How does a small protein grip a surface where oily side chains sit beside charged ones? It has to cover the nonpolar patches while leaving each charge with a partner or with water. That is the problem on this thioredoxin family protein from Enterococcus hirae, whose site spans helices and loops.

The target sequence, possibly one domain of the protein: MLHGLLSFTQLYGLYHVKDTLFVYVGRPTCPQCKEFEPILRKVLNNQHQSMGYYNTDHARKENEDKLEIMADSLGINSIPAIIKIVDGKVIDRIIGLKNEKAIEEFILNG

The starting design, a 79-residue minibinder: PTAREIIRVILEKIRFVLRPLRRIFERIRRGPTPEEEERRRNPDPSTIPQYLTPARAVRTGLQMLPEMIAYRLRQLAAQ

This is the structural model for those sequences.
């Protein structure tokens, strides 16, 4: 259950939610993301969870320089990625194609 | 929002922008690593390009600040 197509401002707004949040960062034109997304959707469905989606194709089209600054702020230089945000701070991330178990452990241990 | 809340928001957003800008400037001052040069020659669909110059990084940060501050102040006013 990937919900929302987050703009830069919306993703920035998540830094002010008092809670634990996860954001998927990817783009549909990336081969590794195409492999990753079905696995992520299966995990989210099994756990009855949803996750924000920051689409880097959309973000680049809006403003490539803002995309680069946001990626640096999230601590990533490649996709697919899942970002964990707690009380307005990025505290952890996983980067790259991961199997179902790795994704589950990252989300559940948060 | 009170004056203290407005000042706190402004400082938070300055810090939020300065942290990634500092990392970008440090990377640029260092110069491209062999890994970064290879990514430029052979772009990988999974890589997020990191091509900002110091001038563009500062310009973009200055553009982002008012937007982020305004967004946050609107959120506080709606509470």
């Amino acid at each position: 259950m990937l919900h929302g197509l987050l703009s830069f401002t919306q993703l920035y707004g998540l830094y002010h939610v008092k809670d634990t949040l996860f954001v998927y960062v990817g783009r549909p034109t990336c081969p590794q993301c195409k492999e990753f997304e079905p696995i992520l959707r299966k995990v989210l469905n099994n756990q009855h969870q949803s996750m924000g989606y920051y689409n880097t194709d959309h973000a680049r089209k809006e403003n490539e320089d803002k995309l680069e600054i946001m990626a640096d702020s999230l601590g990533i230089n490649s996709i697919p990625a899942i970002i964990k945000i707690v009380d307005g701070k990025v505290i952890d991330r996983i980067i790259g194609l991961k199997n179902e178990k790795a994704i589950e452990e990252f989300i559940l241990n948060g | 929002p009170t004056a203290r809340e407005i000042i706190r928001v402004i400082l938070e957003k300055i810090r939020f922008v300065l942290r990634p800008l500092r990392r970008i400037f440090e990377r640029i001052r260092r110069g491209p690593t062999p890994e970064e040069e290879e990514r430029r020659r052979n772009p990988d669909p999974s890589t997020i390009p990191q091509y900002l110059t110091p001038a563009r990084a500062v310009r973009t940060g200055l553009q982002m600040l008012p937007e982020m501050i305004a967004y946050r102040l609107r959120q506080l006013a709606a509470q």

Every structure and binding effect here is a computed prediction, with no experimental measurement behind it. Each variant is made from, and compared with, the best design so far, called the incumbent. Replacements are always in the binder, and they carry forward only when a variant becomes the incumbent.

## Q63E

Binder Q63, in helix 3, has no steady target contact. Is the binder predicted to bind better with Q63E?

Result: No, far worse. The variant has no reliable docked position. It adds a negative charge, but the contacts do not explain the loss.

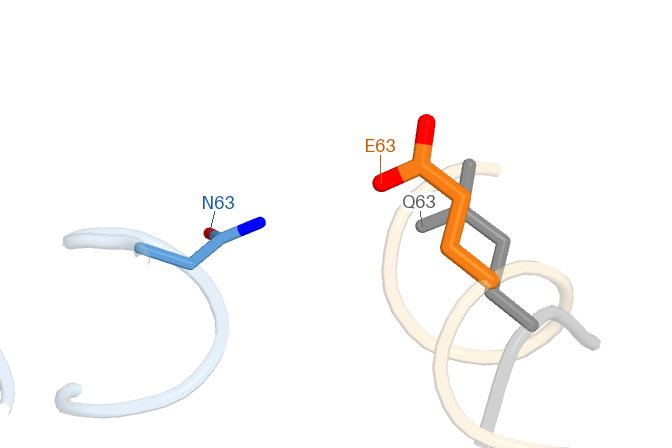
Q63E near target N63, with the old side chain gray, the new one orange and the target blue. Dashes in these pictures mark polar contacts in a single prediction; the description keeps to bonds found in a majority of the models.

## R39N and T47R

Binder R39, in helix 2, grazes target N77, while loop residue T47 grazes target N77 and S78. Would R39N with T47R make a stronger or a weaker candidate?

Result: Much stronger, the prediction says, and this becomes the incumbent. N39 has no steady contact, R47 still only grazes the same residues, and binder M68 leaves target F8. The contacts do not account for the gain, and neither replacement can be credited alone.

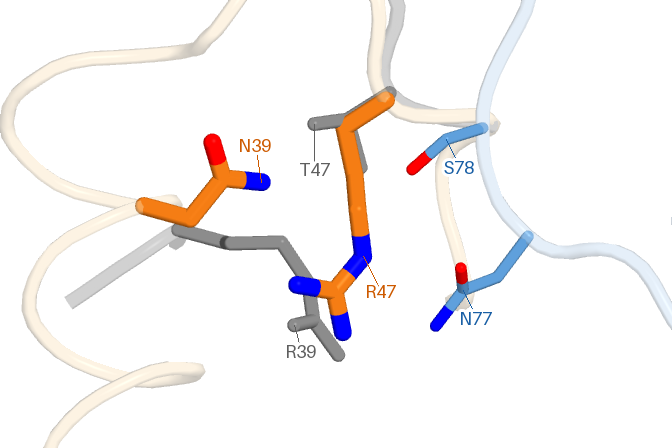
T47R and R39N, with target N77 and S78.

## P45L and R56V

In the binder's loop, P45 rests on target P31 and hydrogen-bonds through its backbone to target R27. Binder R56, in helix 3, forms a salt bridge with target D65. Would we regret ordering P45L with R56V?

Result: Probably; predicted binding gets far worse, with no dependable pose. Leucine loosens a backbone that proline restrains, and valine cannot pair with an acid. Either could be responsible.

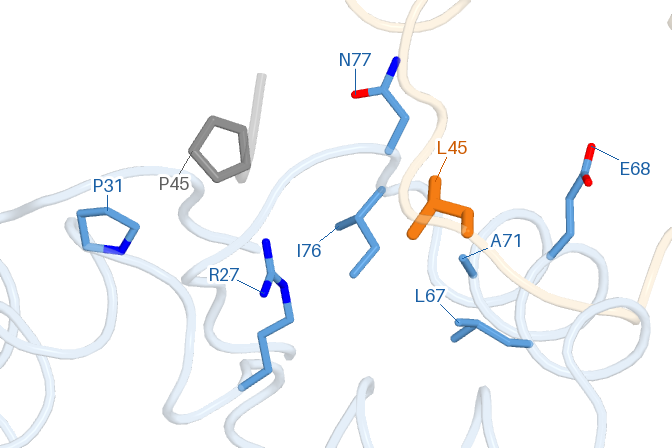
P45L laid onto the earlier design's pose, near target R27, P31 and N77.

## I24L

Binder I24, in helix 1, lies against target I69. Does I24L retain, exceed or fall short of the incumbent's predicted binding?

Result: It falls short. L24 only brushes target E68. Binder F16 gains target S73, but binder P20, L21 and Y71 lose their packing on target D72, I69 and Y12, respectively. Leucine is as oily as isoleucine but branches farther out, so shape probably matters here.

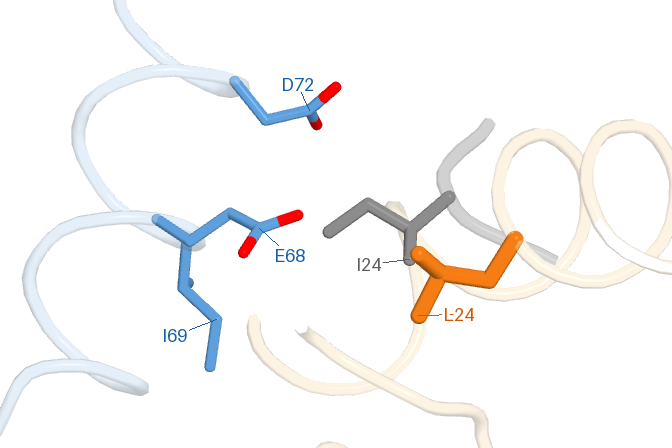
I24L, with target E68, I69 and D72.

## R47Y

In the binder's loop, R47 lightly touches target N77 and S78. What is the expected affinity change for R47Y?

Result: A decrease. Y47 touches the same residues just as lightly. Small gains elsewhere come with binder L21 and I24 leaving target I69, and binder Q50 leaving target E68. Arginine's charge may suit this acid-rich site, though no salt bridge supports that inference.

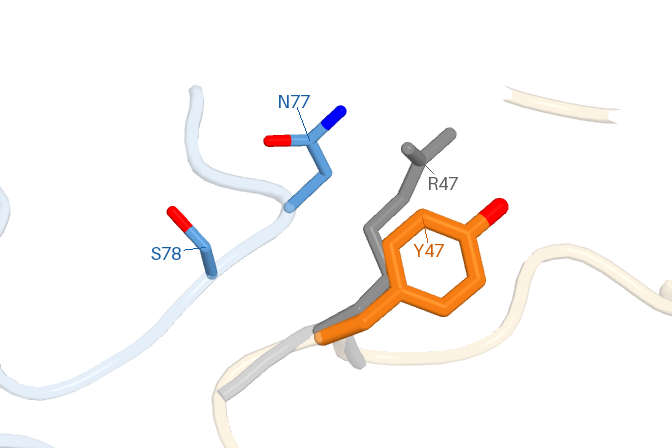
R47Y, with target N77 and S78.

## F16L and R27Y

In helix 1, binder F16 nestles against target Y12 and Y15, and binder R27 forms a salt bridge with target E68. Is binding predicted to improve with F16L and R27Y?

Result: No, it is far worse. L16 keeps Y12 and reaches target S73 but loses Y15, while Y27 has no steady contact. Aromatic packing and a charge pair disappear together, so we cannot divide the blame.

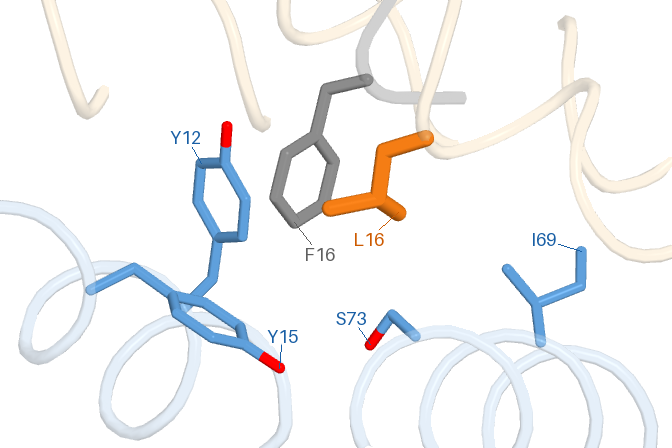
F16L, with target Y12, Y15, I69 and S73.

## P49F and E67Q

Binder P49, in the loop, skims target R60 and E68. Binder E67, in helix 3, pairs with the charge of target K66. Would P49F with E67Q be a stronger or a weaker candidate?

Result: Far weaker in the prediction, which finds no convincing placement. A bulky ring replacing proline may distort the loop, and neutral glutamine cannot form the salt bridge. Their effects are not separated.

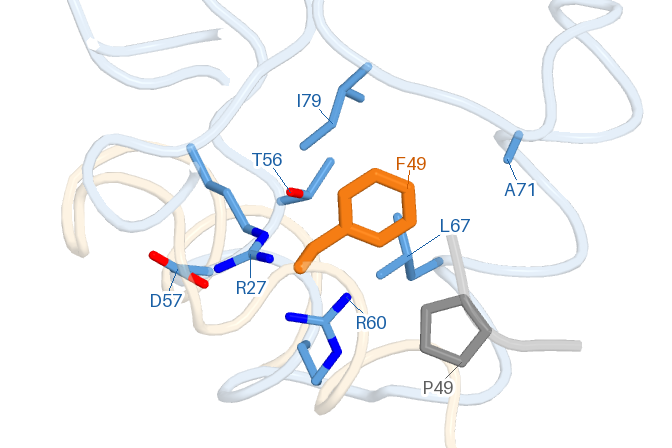
P49F laid onto the earlier design's pose, near target R60, L67 and A71.

## K13A

Binder K13, in helix 1, leans on target Y12 and hydrogen-bonds to it and to target H16. Would we regret ordering K13A?

Result: No, it improves predicted binding and becomes the incumbent. A13 has a backbone hydrogen bond to Y12, and binder F16 gains target F8, M70 and S73. Removing the long lysine may let that ring settle in. This apparently outweighs binder L21 and I24 leaving target I69, and binder E67 losing its salt bridge.

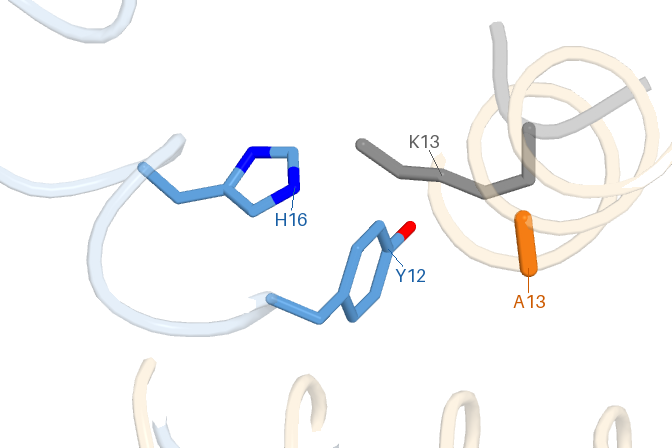
K13A, with target Y12 and H16.

## Q63E on the current incumbent

Binder Q63, in helix 3, still lacks a steady target contact. Does Q63E now retain, exceed or fall short of the incumbent's predicted binding?

Result: It roughly retains it, and the incumbent stays. E63 makes no steady contact either. The same replacement was very costly in the starting design, so its effect seems to depend on the surrounding sequence, for reasons the contacts do not reveal.

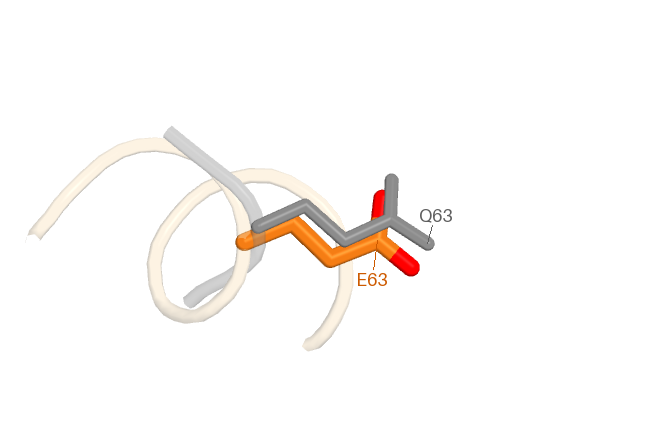
Q63E, with no target residue close enough to draw.

## L52N

Binder L52, in the loop, lies against target D65 and E68, and its backbone hydrogen-bonds to E68. What affinity change do we expect from L52N?

Result: A large decrease. N52 holds no steady contact, losing even the backbone bond. Acidic side chains have nonpolar stems, and leucine probably rests on these, positioning the loop in a way that polar asparagine cannot.

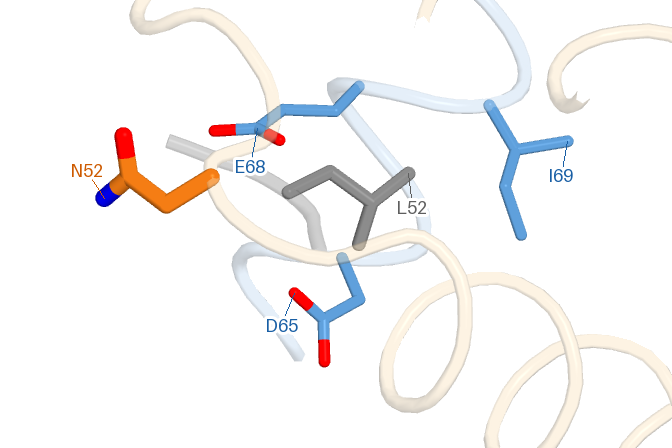
L52N, with target D65, E68 and I69.

## P66A

Binder P66 sits within helix 3, without steady target contact. Is the binder predicted to bind better with P66A?

Result: Yes, better, and this becomes the incumbent. A66 has no steady contact either, but binder L21 and I24 return to target I69, and I24 also reaches target D72. Some contacts go, including binder F16 on target F8. Alanine restores a backbone hydrogen-bond donor that proline lacks, so a more regular helix may seat the whole binder better.

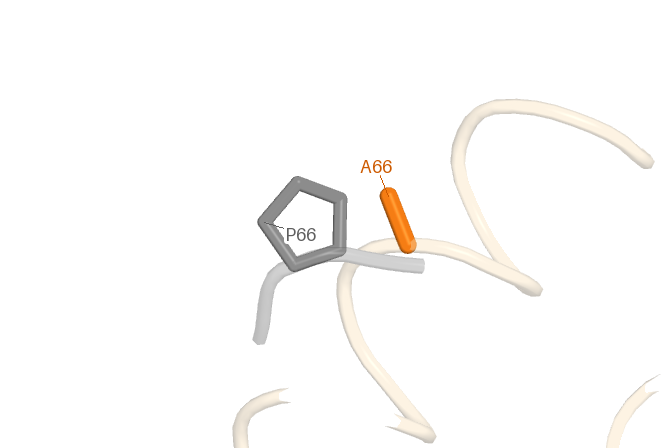
P66A, with no target residue near enough to show.

## I48L

Binder I48, in the loop, tucks among target L67, A71, I76, N77 and I79, with a backbone-to-backbone hydrogen bond to N77. Would I48L be a stronger or a weaker candidate?

Result: Neither; it is predicted to be about equivalent, and the incumbent stays. L48 trades target L67 and A71 for T56 and S78, keeping the rest, although a few contacts elsewhere lapse. This pocket seems to accept either branched, oily shape.

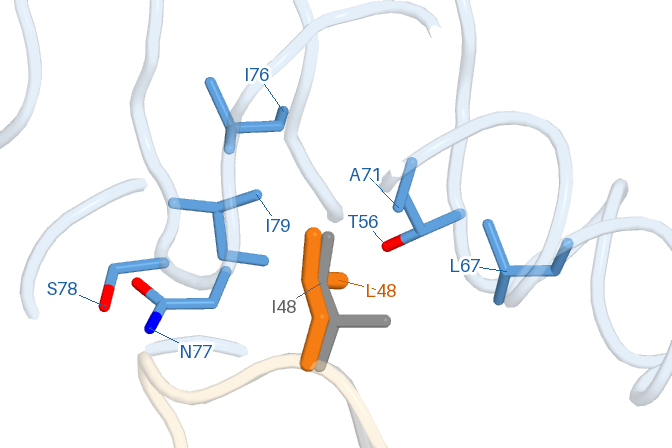
I48L, with target residues including L67, A71, I76, N77 and I79.

## I24R

Binder I24, in helix 1, now covers target I69 and D72. Would we regret ordering I24R?

Result: Probably; predicted binding gets far worse. R24 forms salt bridges with target E68 and D72, but binder R27 and R23 lose theirs to those same acids. The new arginine seems to displace its neighbours while giving up I69. As with I24L, isoleucine's fit appears hard to replace.

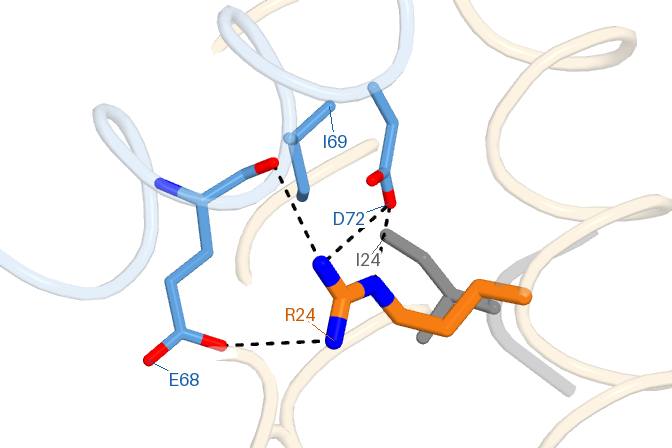
I24R, with target E68, I69 and D72.

## R23W

Binder R23, in helix 1, lies along target D72 and forms a salt bridge with it. Does R23W retain, exceed or fall short of the incumbent's predicted binding?

Result: It falls far short. W23 hardly reaches D72, and binder R72 loses its hydrogen bond to target H16. Despite some new contacts elsewhere, a neutral ring is probably a poor substitute for a positive charge beside this aspartate.

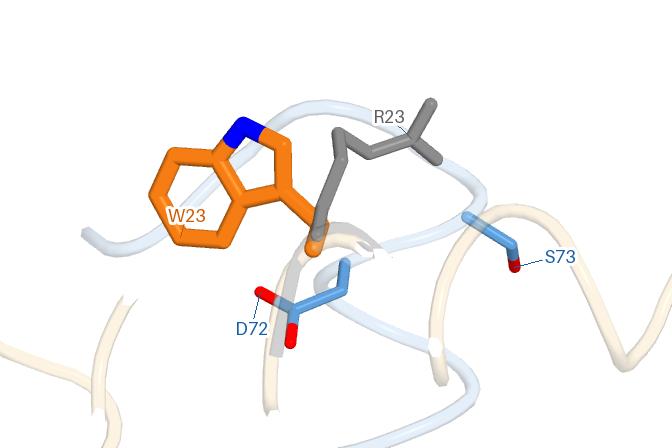
R23W, with target D72 and S73.

## E12N and R72H

Binder E12, in helix 1, brushes target Y12 and H16. Binder R72, in helix 3, presses on both and hydrogen-bonds to H16. What is the expected affinity change for E12N with R72H?

Result: A large decrease. N12 and H72 keep the same contacts, which leaves the drop unexplained. Both positions give up a full charge, but neither is tested alone.

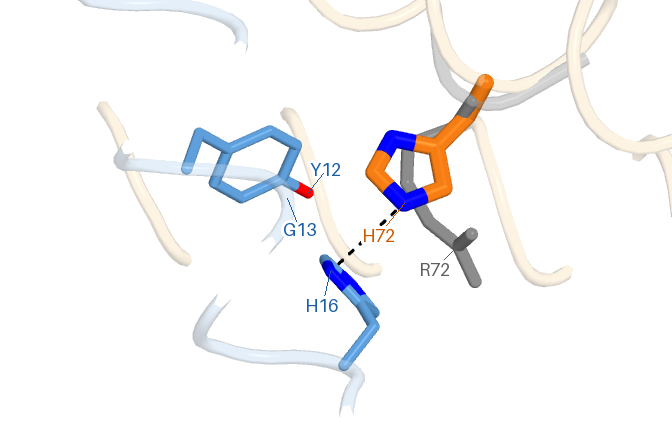
R72H, with target Y12, G13 and H16.

## Y51N

Binder Y51, in the loop, hydrogen-bonds to target E68 through its backbone. Is the binder predicted to bind better with Y51N?

Result: No, about the same, so the incumbent stays. N51 keeps that bond, although some polar contacts from helix 3 lapse. The backbone seems to do the work here, making the ring dispensable.

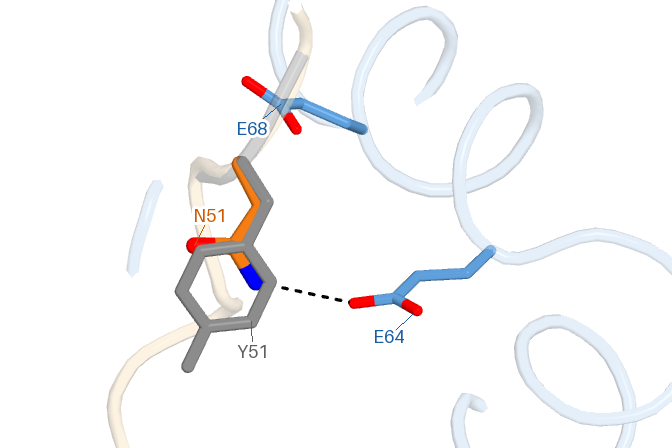
Y51N, with target E64 and E68.

## P20W

Binder P20, in helix 1, sits against target I69 and D72. Would P20W be a stronger or a weaker candidate?

Result: Weaker, the prediction says. W20 touches the same residues, but binder L21 and I24 lose I69, and I24 also loses D72. Although contacts appear elsewhere, the large ring probably props this stretch of helix away from the target.

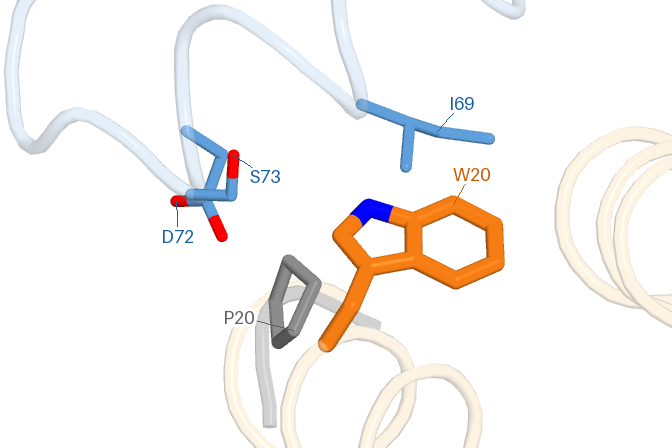
P20W, with target I69, D72 and S73.

## What this target wants

The best design carries K13A, R39N, T47R and P66A. It has a confidently modelled interface and is predicted to bind far better than the start.

Its sequence: PTAREIIRVILEAIRFVLRPLRRIFERIRRGPTPEEEENRRNPDPSRIPQYLTPARAVRTGLQMLAEMIAYRLRQLAAQ

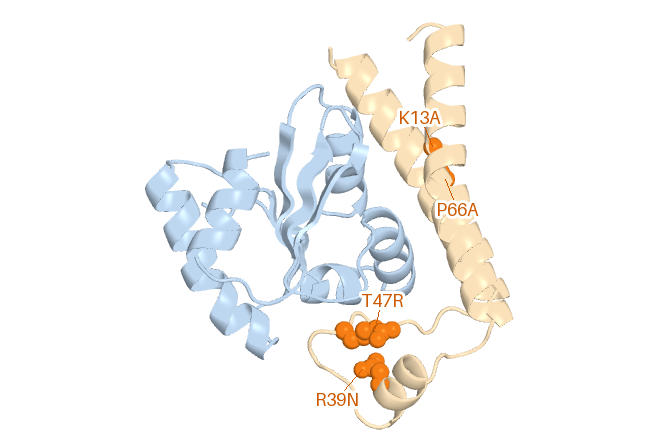
The final complex, with the target pale blue, the binder pale orange and side chains that differ from the start as orange spheres.

So what do the predictions favor? Along helix 1, they favor compact P20 and branched I24 over target I69, with positive R23 beside target D72. Alanine at binder position 13 seems to leave room for F16 among target Y12, Y15, M70 and S73.

In the binder's loop, they favor isoleucine or leucine at 48, leucine at 52 and arginine over tyrosine at 47. Backbone hydrogen bonds from binder S46, I48, Y51 and L52 tie the loop to target I79, N77 and E68.

Helix 3 fares better with alanine than proline at 66, and lays M64 and M68 on target F8, though these methionines are untested. Binder R27, R56 and E67 pair with target E68, D65 and K66, and binder R72 meets target H16. These residues, like F16, P45 and P49, are replaced only in paired changes that fare badly, so keeping them is prudent, but their individual worth is unknown.

The predictions argue against bulk at binder position 20, losing the charge at 23, a small polar side chain at 52, and an extra arginine at 24 that competes for acids already paired.